# Binder Workshop: Substitutions Against ADP-Dependent NAD(P)H-Hydrate Dehydratase

Target, ADP-dependent NAD(P)H-hydrate dehydratase from *Ligilactobacillus equi*: MLLLTTDILSQVITPRPLLSHKGNFGRVLAIGGSLNFGGAIIMASQAAVYAGAGLVSCATNRANLSALHARCPEVMFLDYHDQKQTLSAIQQNDVIIIGPGLDLDDFGFELLSLVLTYAKEDCPVIIDGSAITLLSQHPFLVNYPSLKRGACKVEPYVL

Starting design, a nanobody (both chains are numbered sequentially as shown): QVQLQESGGGLVQPGGSLRLSCAASGSISSRYTAGWYRQAPGKQREPVAISFVSGDTYYAEPVKGRFTISRDNAQNKVYLQMNSLKPEDTAVYYCWLLDSSSRTVSWGQGTQVTVSS

All structures and binding outcomes here are computed by a structure prediction model; no assay has measured any of them.

## Ile50 to Val with Asp56 to Glu

Q: Quick sanity check on Ile50 to Val plus Asp56 to Glu, both in CDR2 of the starting design: gain, loss, or wash?

A: Gain, and a large one by prediction. Val50 keeps Ile50's packing against the target's Leu87 and Tyr118. Glu56 still lies against the target's Lys84, as Asp56 did, but also comes near the target's Asp82, a like charge. These contacts don't explain the size of the gain, and the two substitutions can't be separated. Both enter the baseline.

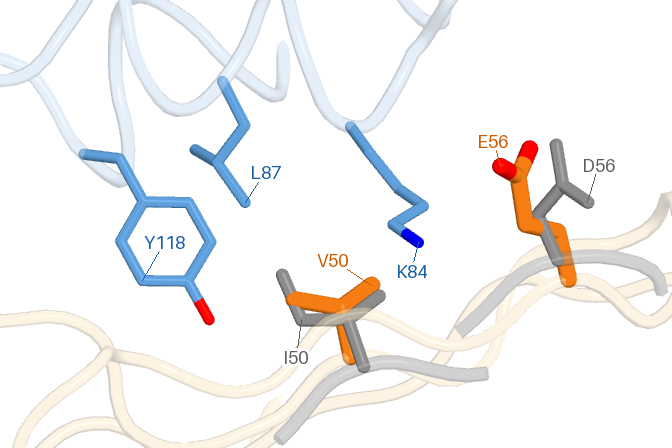
Ile50 to Val and Asp56 to Glu, with the old side chains in gray, the new ones in orange and the target's Lys84, Leu87 and Tyr118 in blue. The close-ups each come from a single predicted structure, whose polar contacts are dashed; only those that persist from model to model count as bonds in the text.

## Arg103 to Leu

Q: Would ordering Arg103 to Leu, in CDR3, give me a better binder than I have now?

A: No, a much worse binder is predicted. In the baseline, Arg103 forms a salt bridge with the target's Asp106, hydrogen-bonds to the backbone of Leu104 and to His138, and packs on Phe109 and His138. With Leu103 the model finds no dependable placement, so no new contacts can be read. The likely reason is that leucine has neither the charge nor the hydrogen-bonding groups to replace arginine here. The baseline keeps Arg103.

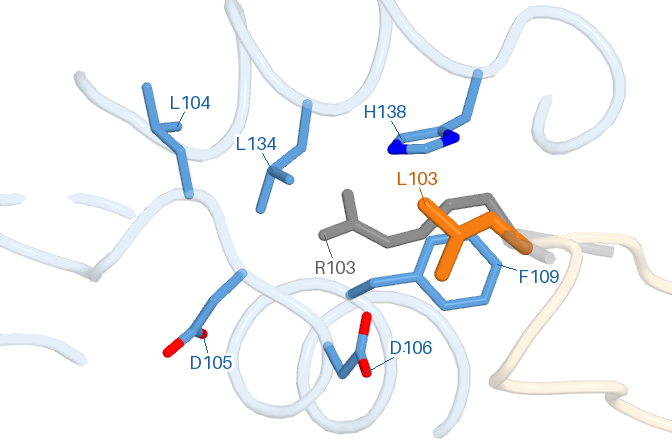
Arg103 to Leu beside the target's Leu104, Asp105, Asp106, Phe109, Leu134 and His138.

## Thr57 to Val with Trp96 to Phe

Q: Is Thr57 to Val, in CDR2, together with Trp96 to Phe, in CDR3, expected to increase the affinity of the binder for the target?

A: No; a large decrease is expected. Thr57 only grazes the target's Lys84, whereas Trp96 packs on Leu114, Thr117 and Tyr118 and hydrogen-bonds to Tyr118. The variant's pose is too uncertain to show what replaces them. Phenylalanine is smaller and can't make a side-chain hydrogen bond, which may matter, but the pairing leaves the blame unassigned. The baseline is unchanged.

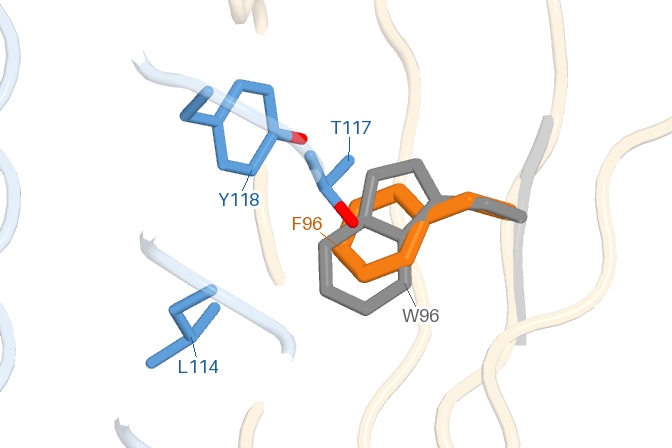
Trp96 to Phe, the variant laid onto the earlier design's pose, with the target's Leu114, Thr117 and Tyr118.

## Val50 to Lys with Arg103 to Lys

Q: Would Val50 to Lys, in CDR2, with Arg103 to Lys, in CDR3, disrupt binding to the target?

A: Yes, binding is predicted to be badly disrupted. Val50 packs on the target's Leu87 and Tyr118; Arg103 holds Asp106, Leu104, Phe109 and His138. The model can't place this variant reliably. Lys103 keeps the positive charge, while Lys50 puts a charge where a greasy side chain sat, a plausible source of trouble. Still, neither substitution is isolated. Both are dropped.

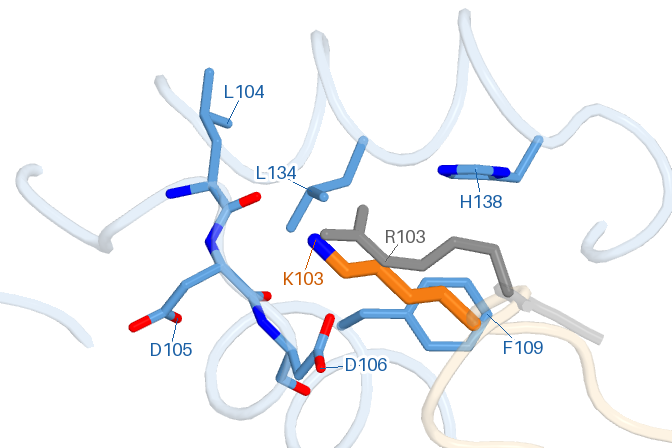
Arg103 to Lys, the variant laid onto the earlier design's pose, with the target's Leu104, Asp105, Asp106, Phe109, Leu134 and His138.

## Tyr58 to Trp

Q: Quick sanity check on Tyr58 to Trp, in CDR2: gain, loss, or wash?

A: Loss, a large one by prediction. Tyr58 packs on the target's Leu87; Trp58 sits against Pro139 and Phe140 instead. Elsewhere, Arg45 loses its packing on Pro145, Phe52 on Leu114 and Glu56 on Lys84. Tryptophan's extra bulk probably doesn't fit where tyrosine did, so the binder settles differently. Tyr58 stays in the baseline.

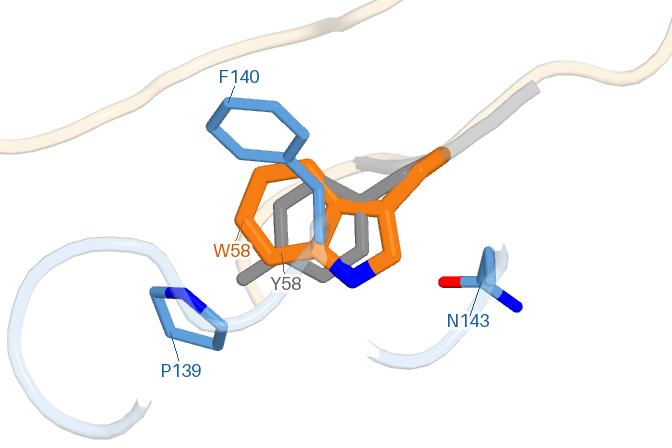
Tyr58 to Trp, the old binder laid onto the new pose, with the target's Pro139, Phe140 and Asn143.

## Leu98 to Phe with Val105 to Ile

Q: Would ordering Leu98 to Phe with Val105 to Ile, both in CDR3, give me a better binder than I have now?

A: No, a worse binder is predicted. Phe98 keeps Leu98's packing on the target's Phe109, Glu110 and Ser113. Ile105 trades Val105's neighbors, Phe109 and Phe140, for Ser113 and Leu141. Arg103 loses its hydrogen bond to His138 and Gln44 its packing on Glu121, yet Arg31 gains a salt bridge with Asp106, and Gln1 and Tyr37 gain packing on Phe140 and Thr117. That mixed tally doesn't explain the loss. The baseline stands.

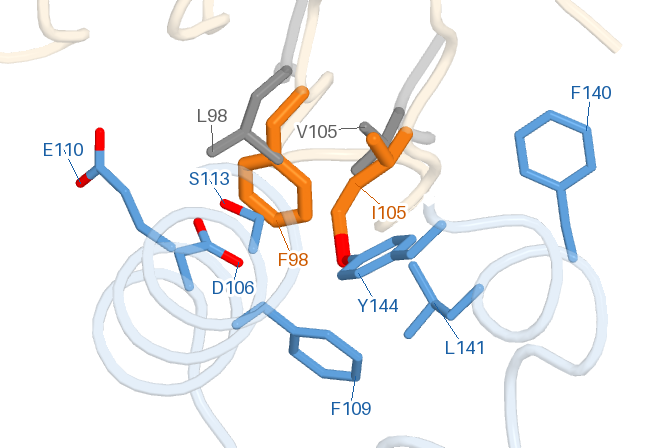
Leu98 to Phe and Val105 to Ile near the target's Asp106, Phe109, Glu110, Ser113, Phe140, Leu141 and Tyr144.

## Val50 to Gly with Leu98 to Gln

Q: Is Val50 to Gly, in CDR2, with Leu98 to Gln, in CDR3, expected to increase the affinity of the binder for the target?

A: No; a large decrease is expected. Val50 packs on the target's Leu87 and Tyr118, and Leu98 on Phe109, Glu110 and Ser113. The model offers no trustworthy pose for the variant. Glycine has no side chain to pack and glutamine is polar, so lost greasy contact is a fair inference, though the shares are unknown. Neither substitution is kept.

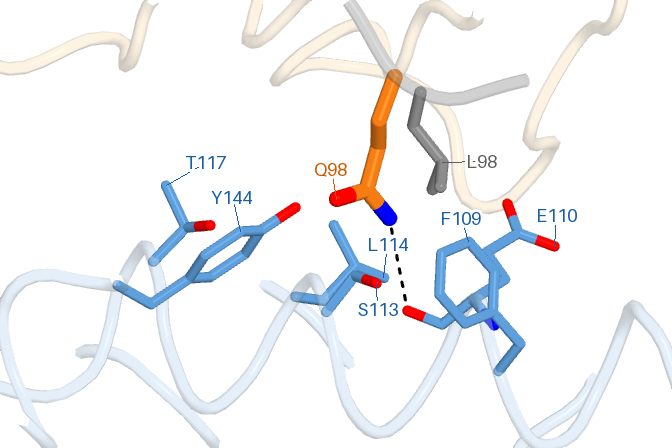
Leu98 to Gln near the target's Phe109, Glu110, Ser113, Leu114, Thr117 and Tyr144.

## Thr104 to Ile with Val105 to Ile

Q: Would Thr104 to Ile with Val105 to Ile, neighbors in CDR3, disrupt binding to the target?

A: No, binding looks undisturbed in the prediction. Thr104 has only glancing contact with the target's Phe109 and Phe140, and Ile104 holds no lasting contact. Ile105 packs on Tyr144 rather than on Val105's partners, Phe109 and Phe140. One greasy side chain replacing another at 105 may explain the tolerance. With nothing gained, the baseline keeps Thr104 and Val105.

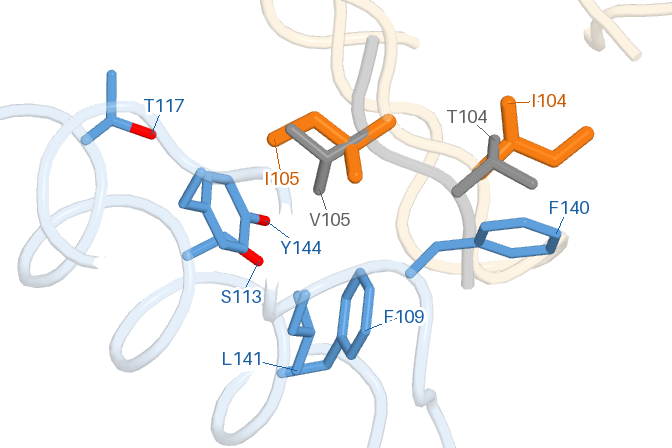
Thr104 to Ile and Val105 to Ile near the target's Phe109, Ser113, Thr117, Phe140, Leu141 and Tyr144.

## Ser54 to Asp

Q: Quick sanity check on Ser54 to Asp, in CDR2: gain, loss, or wash?

A: Loss, again a large one by prediction. Ser54 lightly touches the target's Gln83, and Asp54 makes no lasting contact. The binder's Arg45 also ends up near the target's Arg149, a like charge. These changes look too small to account for such a drop, so the cause stays open. Ser54 remains in the baseline.

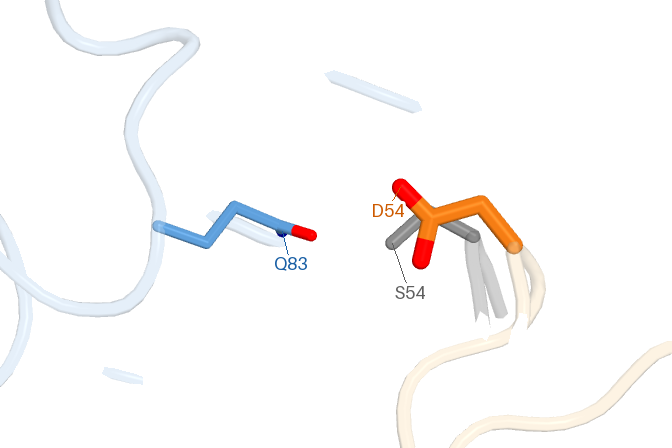
Ser54 to Asp beside the target's Gln83.

## Glu56 to Asp with Thr104 to Phe

Q: Would ordering Glu56 to Asp, in CDR2, with Thr104 to Phe, in CDR3, give me a better binder than I have now?

A: Yes, a better binder is predicted. Asp56, the starting design's residue, still packs on the target's Lys84 but no longer crowds Asp82. Phe104 touches Phe109 and Phe140 as lightly as Thr104 did, while Phe52 gains packing on Lys84. Relief from the like charge at Asp82 may help, but the pair isn't split. Both substitutions join the baseline.

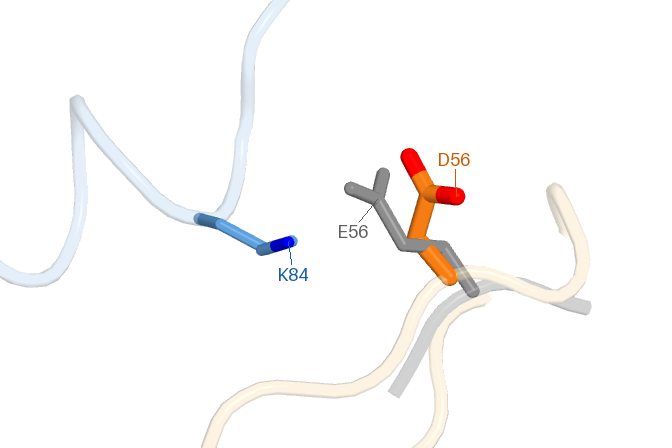
Glu56 to Asp beside the target's Lys84.

## Thr33 to His with Ser100 to Glu

Q: Is Thr33 to His, in CDR1, with Ser100 to Glu, in CDR3, expected to increase the affinity of the binder for the target?

A: No; a large decrease is expected. Thr33 hydrogen-bonds to the target's Glu110, and Ser100 packs on Asp106. No pose of the variant is firm enough to interpret. Glu100 would bring a negative charge toward Asp106, so repulsion is a reasonable suspicion, but His33 could equally be at fault. The baseline carries on unaltered.

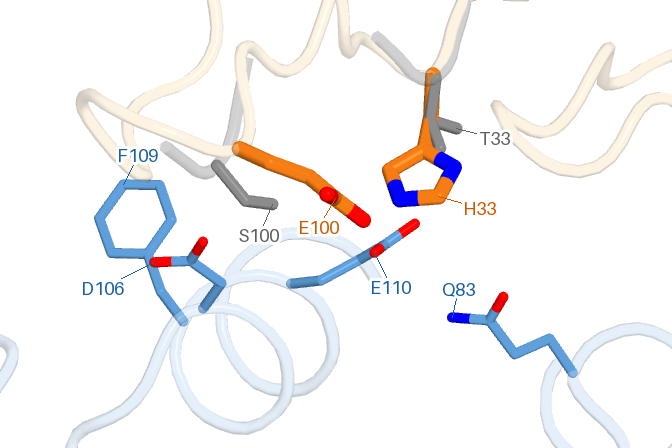
Thr33 to His and Ser100 to Glu, the variant laid onto the earlier design's pose, with the target's Gln83, Asp106, Phe109 and Glu110.

## Ser100 to Tyr with Arg103 to Leu

Q: Would Ser100 to Tyr with Arg103 to Leu, both in CDR3, disrupt binding to the target?

A: Yes, binding is predicted to be severely disrupted. Ser100 packs on the target's Asp106, and Arg103 still has its salt bridge there, its hydrogen bond to the backbone of Leu104 and its packing on Phe109 and His138. The variant's placement is unreliable. Leu103 alone already brought a large predicted loss, probably by removing the charge, so Tyr100's own effect is hidden. Neither is adopted.

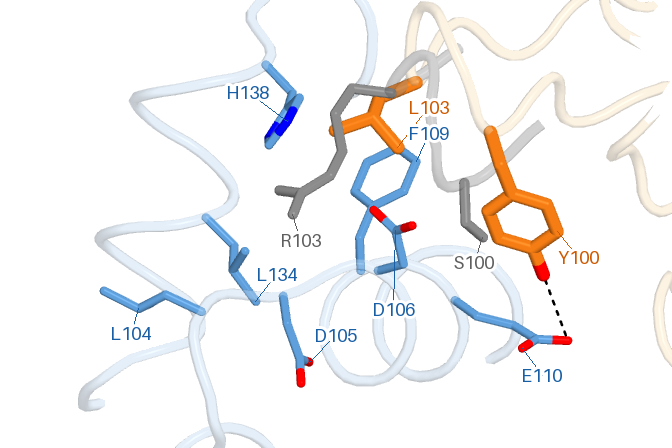
Ser100 to Tyr and Arg103 to Leu near the target's Leu104, Asp105, Asp106, Phe109, Glu110, Leu134 and His138.

## Arg103 to Gln

Q: Quick sanity check on Arg103 to Gln, in CDR3: gain, loss, or wash?

A: Loss, a clear one by prediction, though smaller than with Leu103. Gln103 hydrogen-bonds to the target's Asp106 and His138 and still packs on Phe109 and His138. It gives up the salt bridge with Asp106 and the hydrogen bond to Leu104's backbone. Glutamine is polar but uncharged, which probably explains a partial rescue. Arg103 stays.

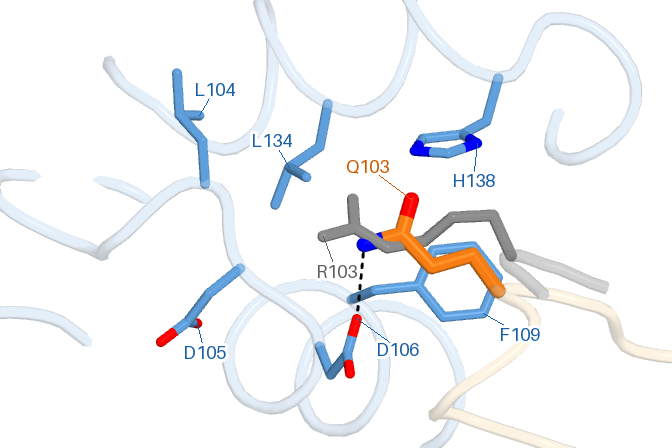
Arg103 to Gln beside the target's Leu104, Asp105, Asp106, Phe109, Leu134 and His138.

## Ser100 to Met

Q: Would ordering Ser100 to Met, in CDR3, give me a better binder than I have now?

A: Yes, a better binder is predicted. Met100 packs on the target's Asp106, as Ser100 did. Around it, Arg31 gains a salt bridge with Asp106 and Ser54 a hydrogen bond to Gln83, while Phe52 loses packing on Lys84 and Leu98 on Ser113. Methionine's greater size may give it more surface to bury. Met100 enters the baseline.

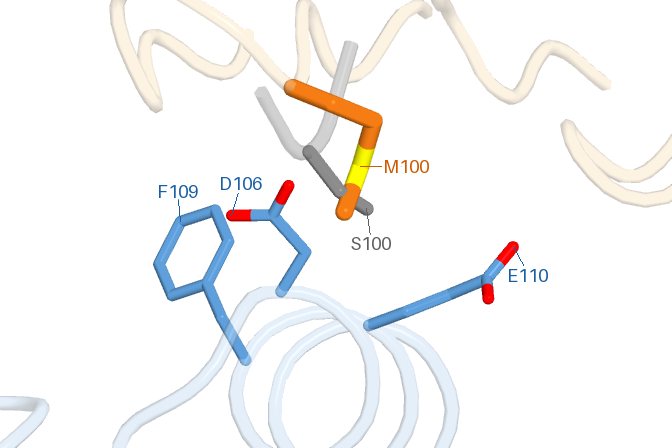
Ser100 to Met near the target's Asp106, Phe109 and Glu110.

## Phe52 to Pro with Arg103 to Lys

Q: Is Phe52 to Pro, in CDR2, with Arg103 to Lys, in CDR3, expected to increase the affinity of the binder for the target?

A: No; a large decrease is expected. Phe52 packs on the target's Gln83 and Leu114, and Arg103 binds Asp106 and its surroundings. The model can't settle the variant's pose. Proline is smaller and lacks an aromatic ring, so packing probably suffers, but Lys103 may contribute. The baseline retains Phe52 and Arg103.

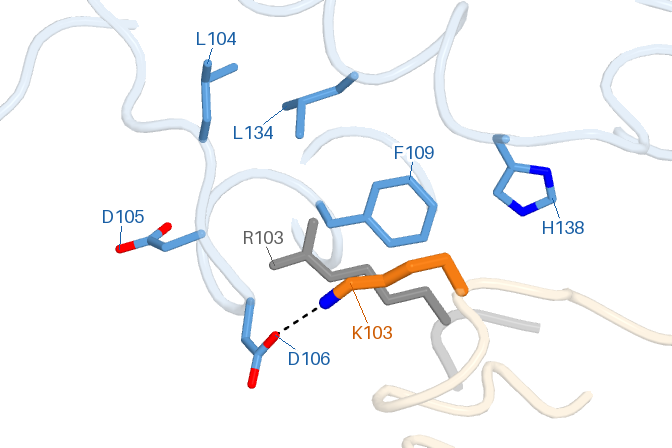
Arg103 to Lys beside the target's Leu104, Asp105, Asp106, Phe109, Leu134 and His138.

## Phe52 to Asn with Met100 to Val

Q: Would Phe52 to Asn, in CDR2, with Met100 to Val, in CDR3, disrupt binding to the target?

A: Yes, strong disruption is predicted. Phe52's packing on the target's Gln83 and Leu114 and Met100's on Asp106 are both put at risk, and the variant's pose is too unsure to show what survives. Asparagine is small and polar, a poor stand-in for an aromatic ring beside Leu114, though Val100 may share the blame. Both are set aside.

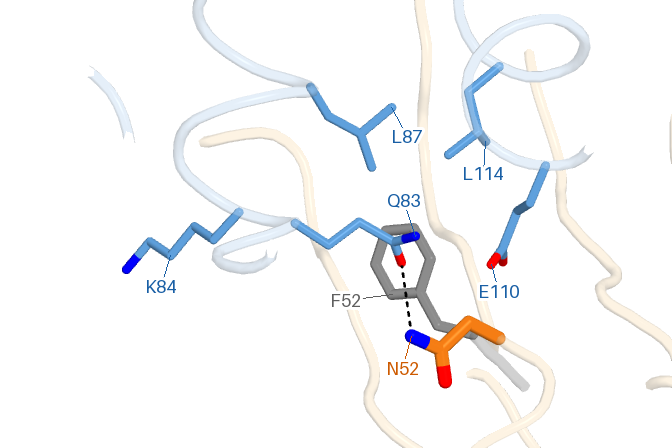
Phe52 to Asn near the target's Gln83, Lys84, Leu87, Glu110 and Leu114.

## Thr57 to Arg with Tyr58 to Gln

Q: Quick sanity check on Thr57 to Arg with Tyr58 to Gln, adjacent in CDR2: gain, loss, or wash?

A: Loss, and a large one by prediction. Thr57 brushes the target's Lys84, while Arg57 has no lasting contact. Tyr58 packs on Lys84 and Leu87; Gln58 packs on Gln83 and Lys84. Val50 also loses Leu87, Asp56 loses Lys84 and Gln44 loses Glu121. Leu98 regains Ser113, but Lys64 comes near Lys84, a like charge. Losing the aromatic ring beside Leu87 probably hurts, though Arg57 isn't cleared. The baseline is left as it was.

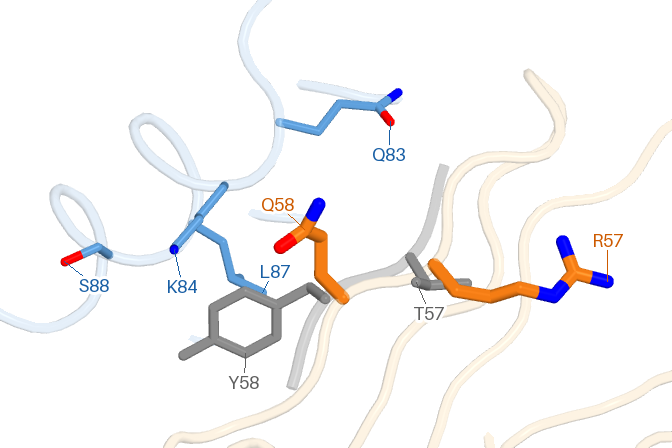
Thr57 to Arg and Tyr58 to Gln near the target's Gln83, Lys84, Leu87 and Ser88.

## The best design overall

The best predicted design is the baseline that took up Met100. It differs from the start by Ile50 to Val, Ser100 to Met and Thr104 to Phe, and its predicted advantage over the start is large.

Final design: QVQLQESGGGLVQPGGSLRLSCAASGSISSRYTAGWYRQAPGKQREPVAVSFVSGDTYYAEPVKGRFTISRDNAQNKVYLQMNSLKPEDTAVYYCWLLDMSSRFVSWGQGTQVTVSS

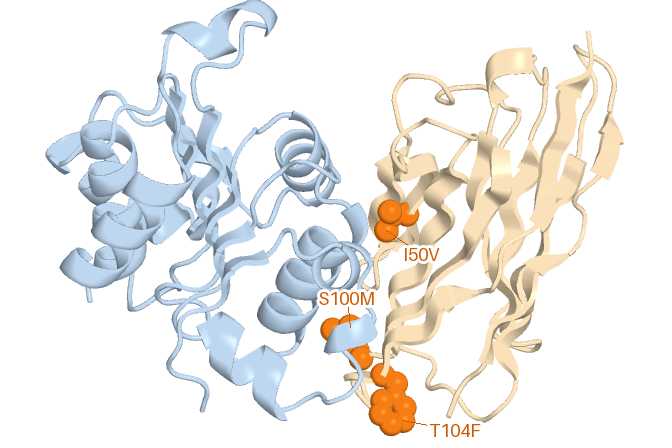
The whole final complex, with the target in pale blue, the binder in pale orange and the side chains that differ from the start as orange spheres.

## What this target wants from a binder

The predictions favor arginine at 103 most clearly. It answers the target's Asp106 with charge and also reaches Leu104's backbone, Phe109 and His138. Leucine and glutamine each lose on their own; lysine loses too, but only in company.

Around the target's Leu87, Leu114 and Tyr118, they favor greasy and aromatic side chains: Val50, Phe52, Tyr58 and Trp96. Tyr58 has direct support, since tryptophan alone fails there. The evidence at 50, 52 and 96 comes only from paired substitutions. Leu98, against Phe109 and Glu110, is in the same position.

At 100, beside Asp106, methionine beats serine on its own, while glutamate, tyrosine and valine appear only in losing pairs. At 56, an acid suits Lys84; the final design pairs Asp56 with it in a salt bridge. Ser54 is best left alone, as aspartate there is costly. Thr33, which hydrogen-bonds to Glu110, and Thr57 were replaced only in losing pairs. Positions 104 and 105 seem more forgiving, though isoleucine at 105 also appears in one losing pair.

What to avoid, then, is removing the positive charge facing Asp106, overfilling the space at Tyr58 and, more tentatively, placing small or polar side chains against the greasy patch. Framework residues such as Arg45, which meets Glu121 in the final design, also contribute contacts, but no substitution tested them.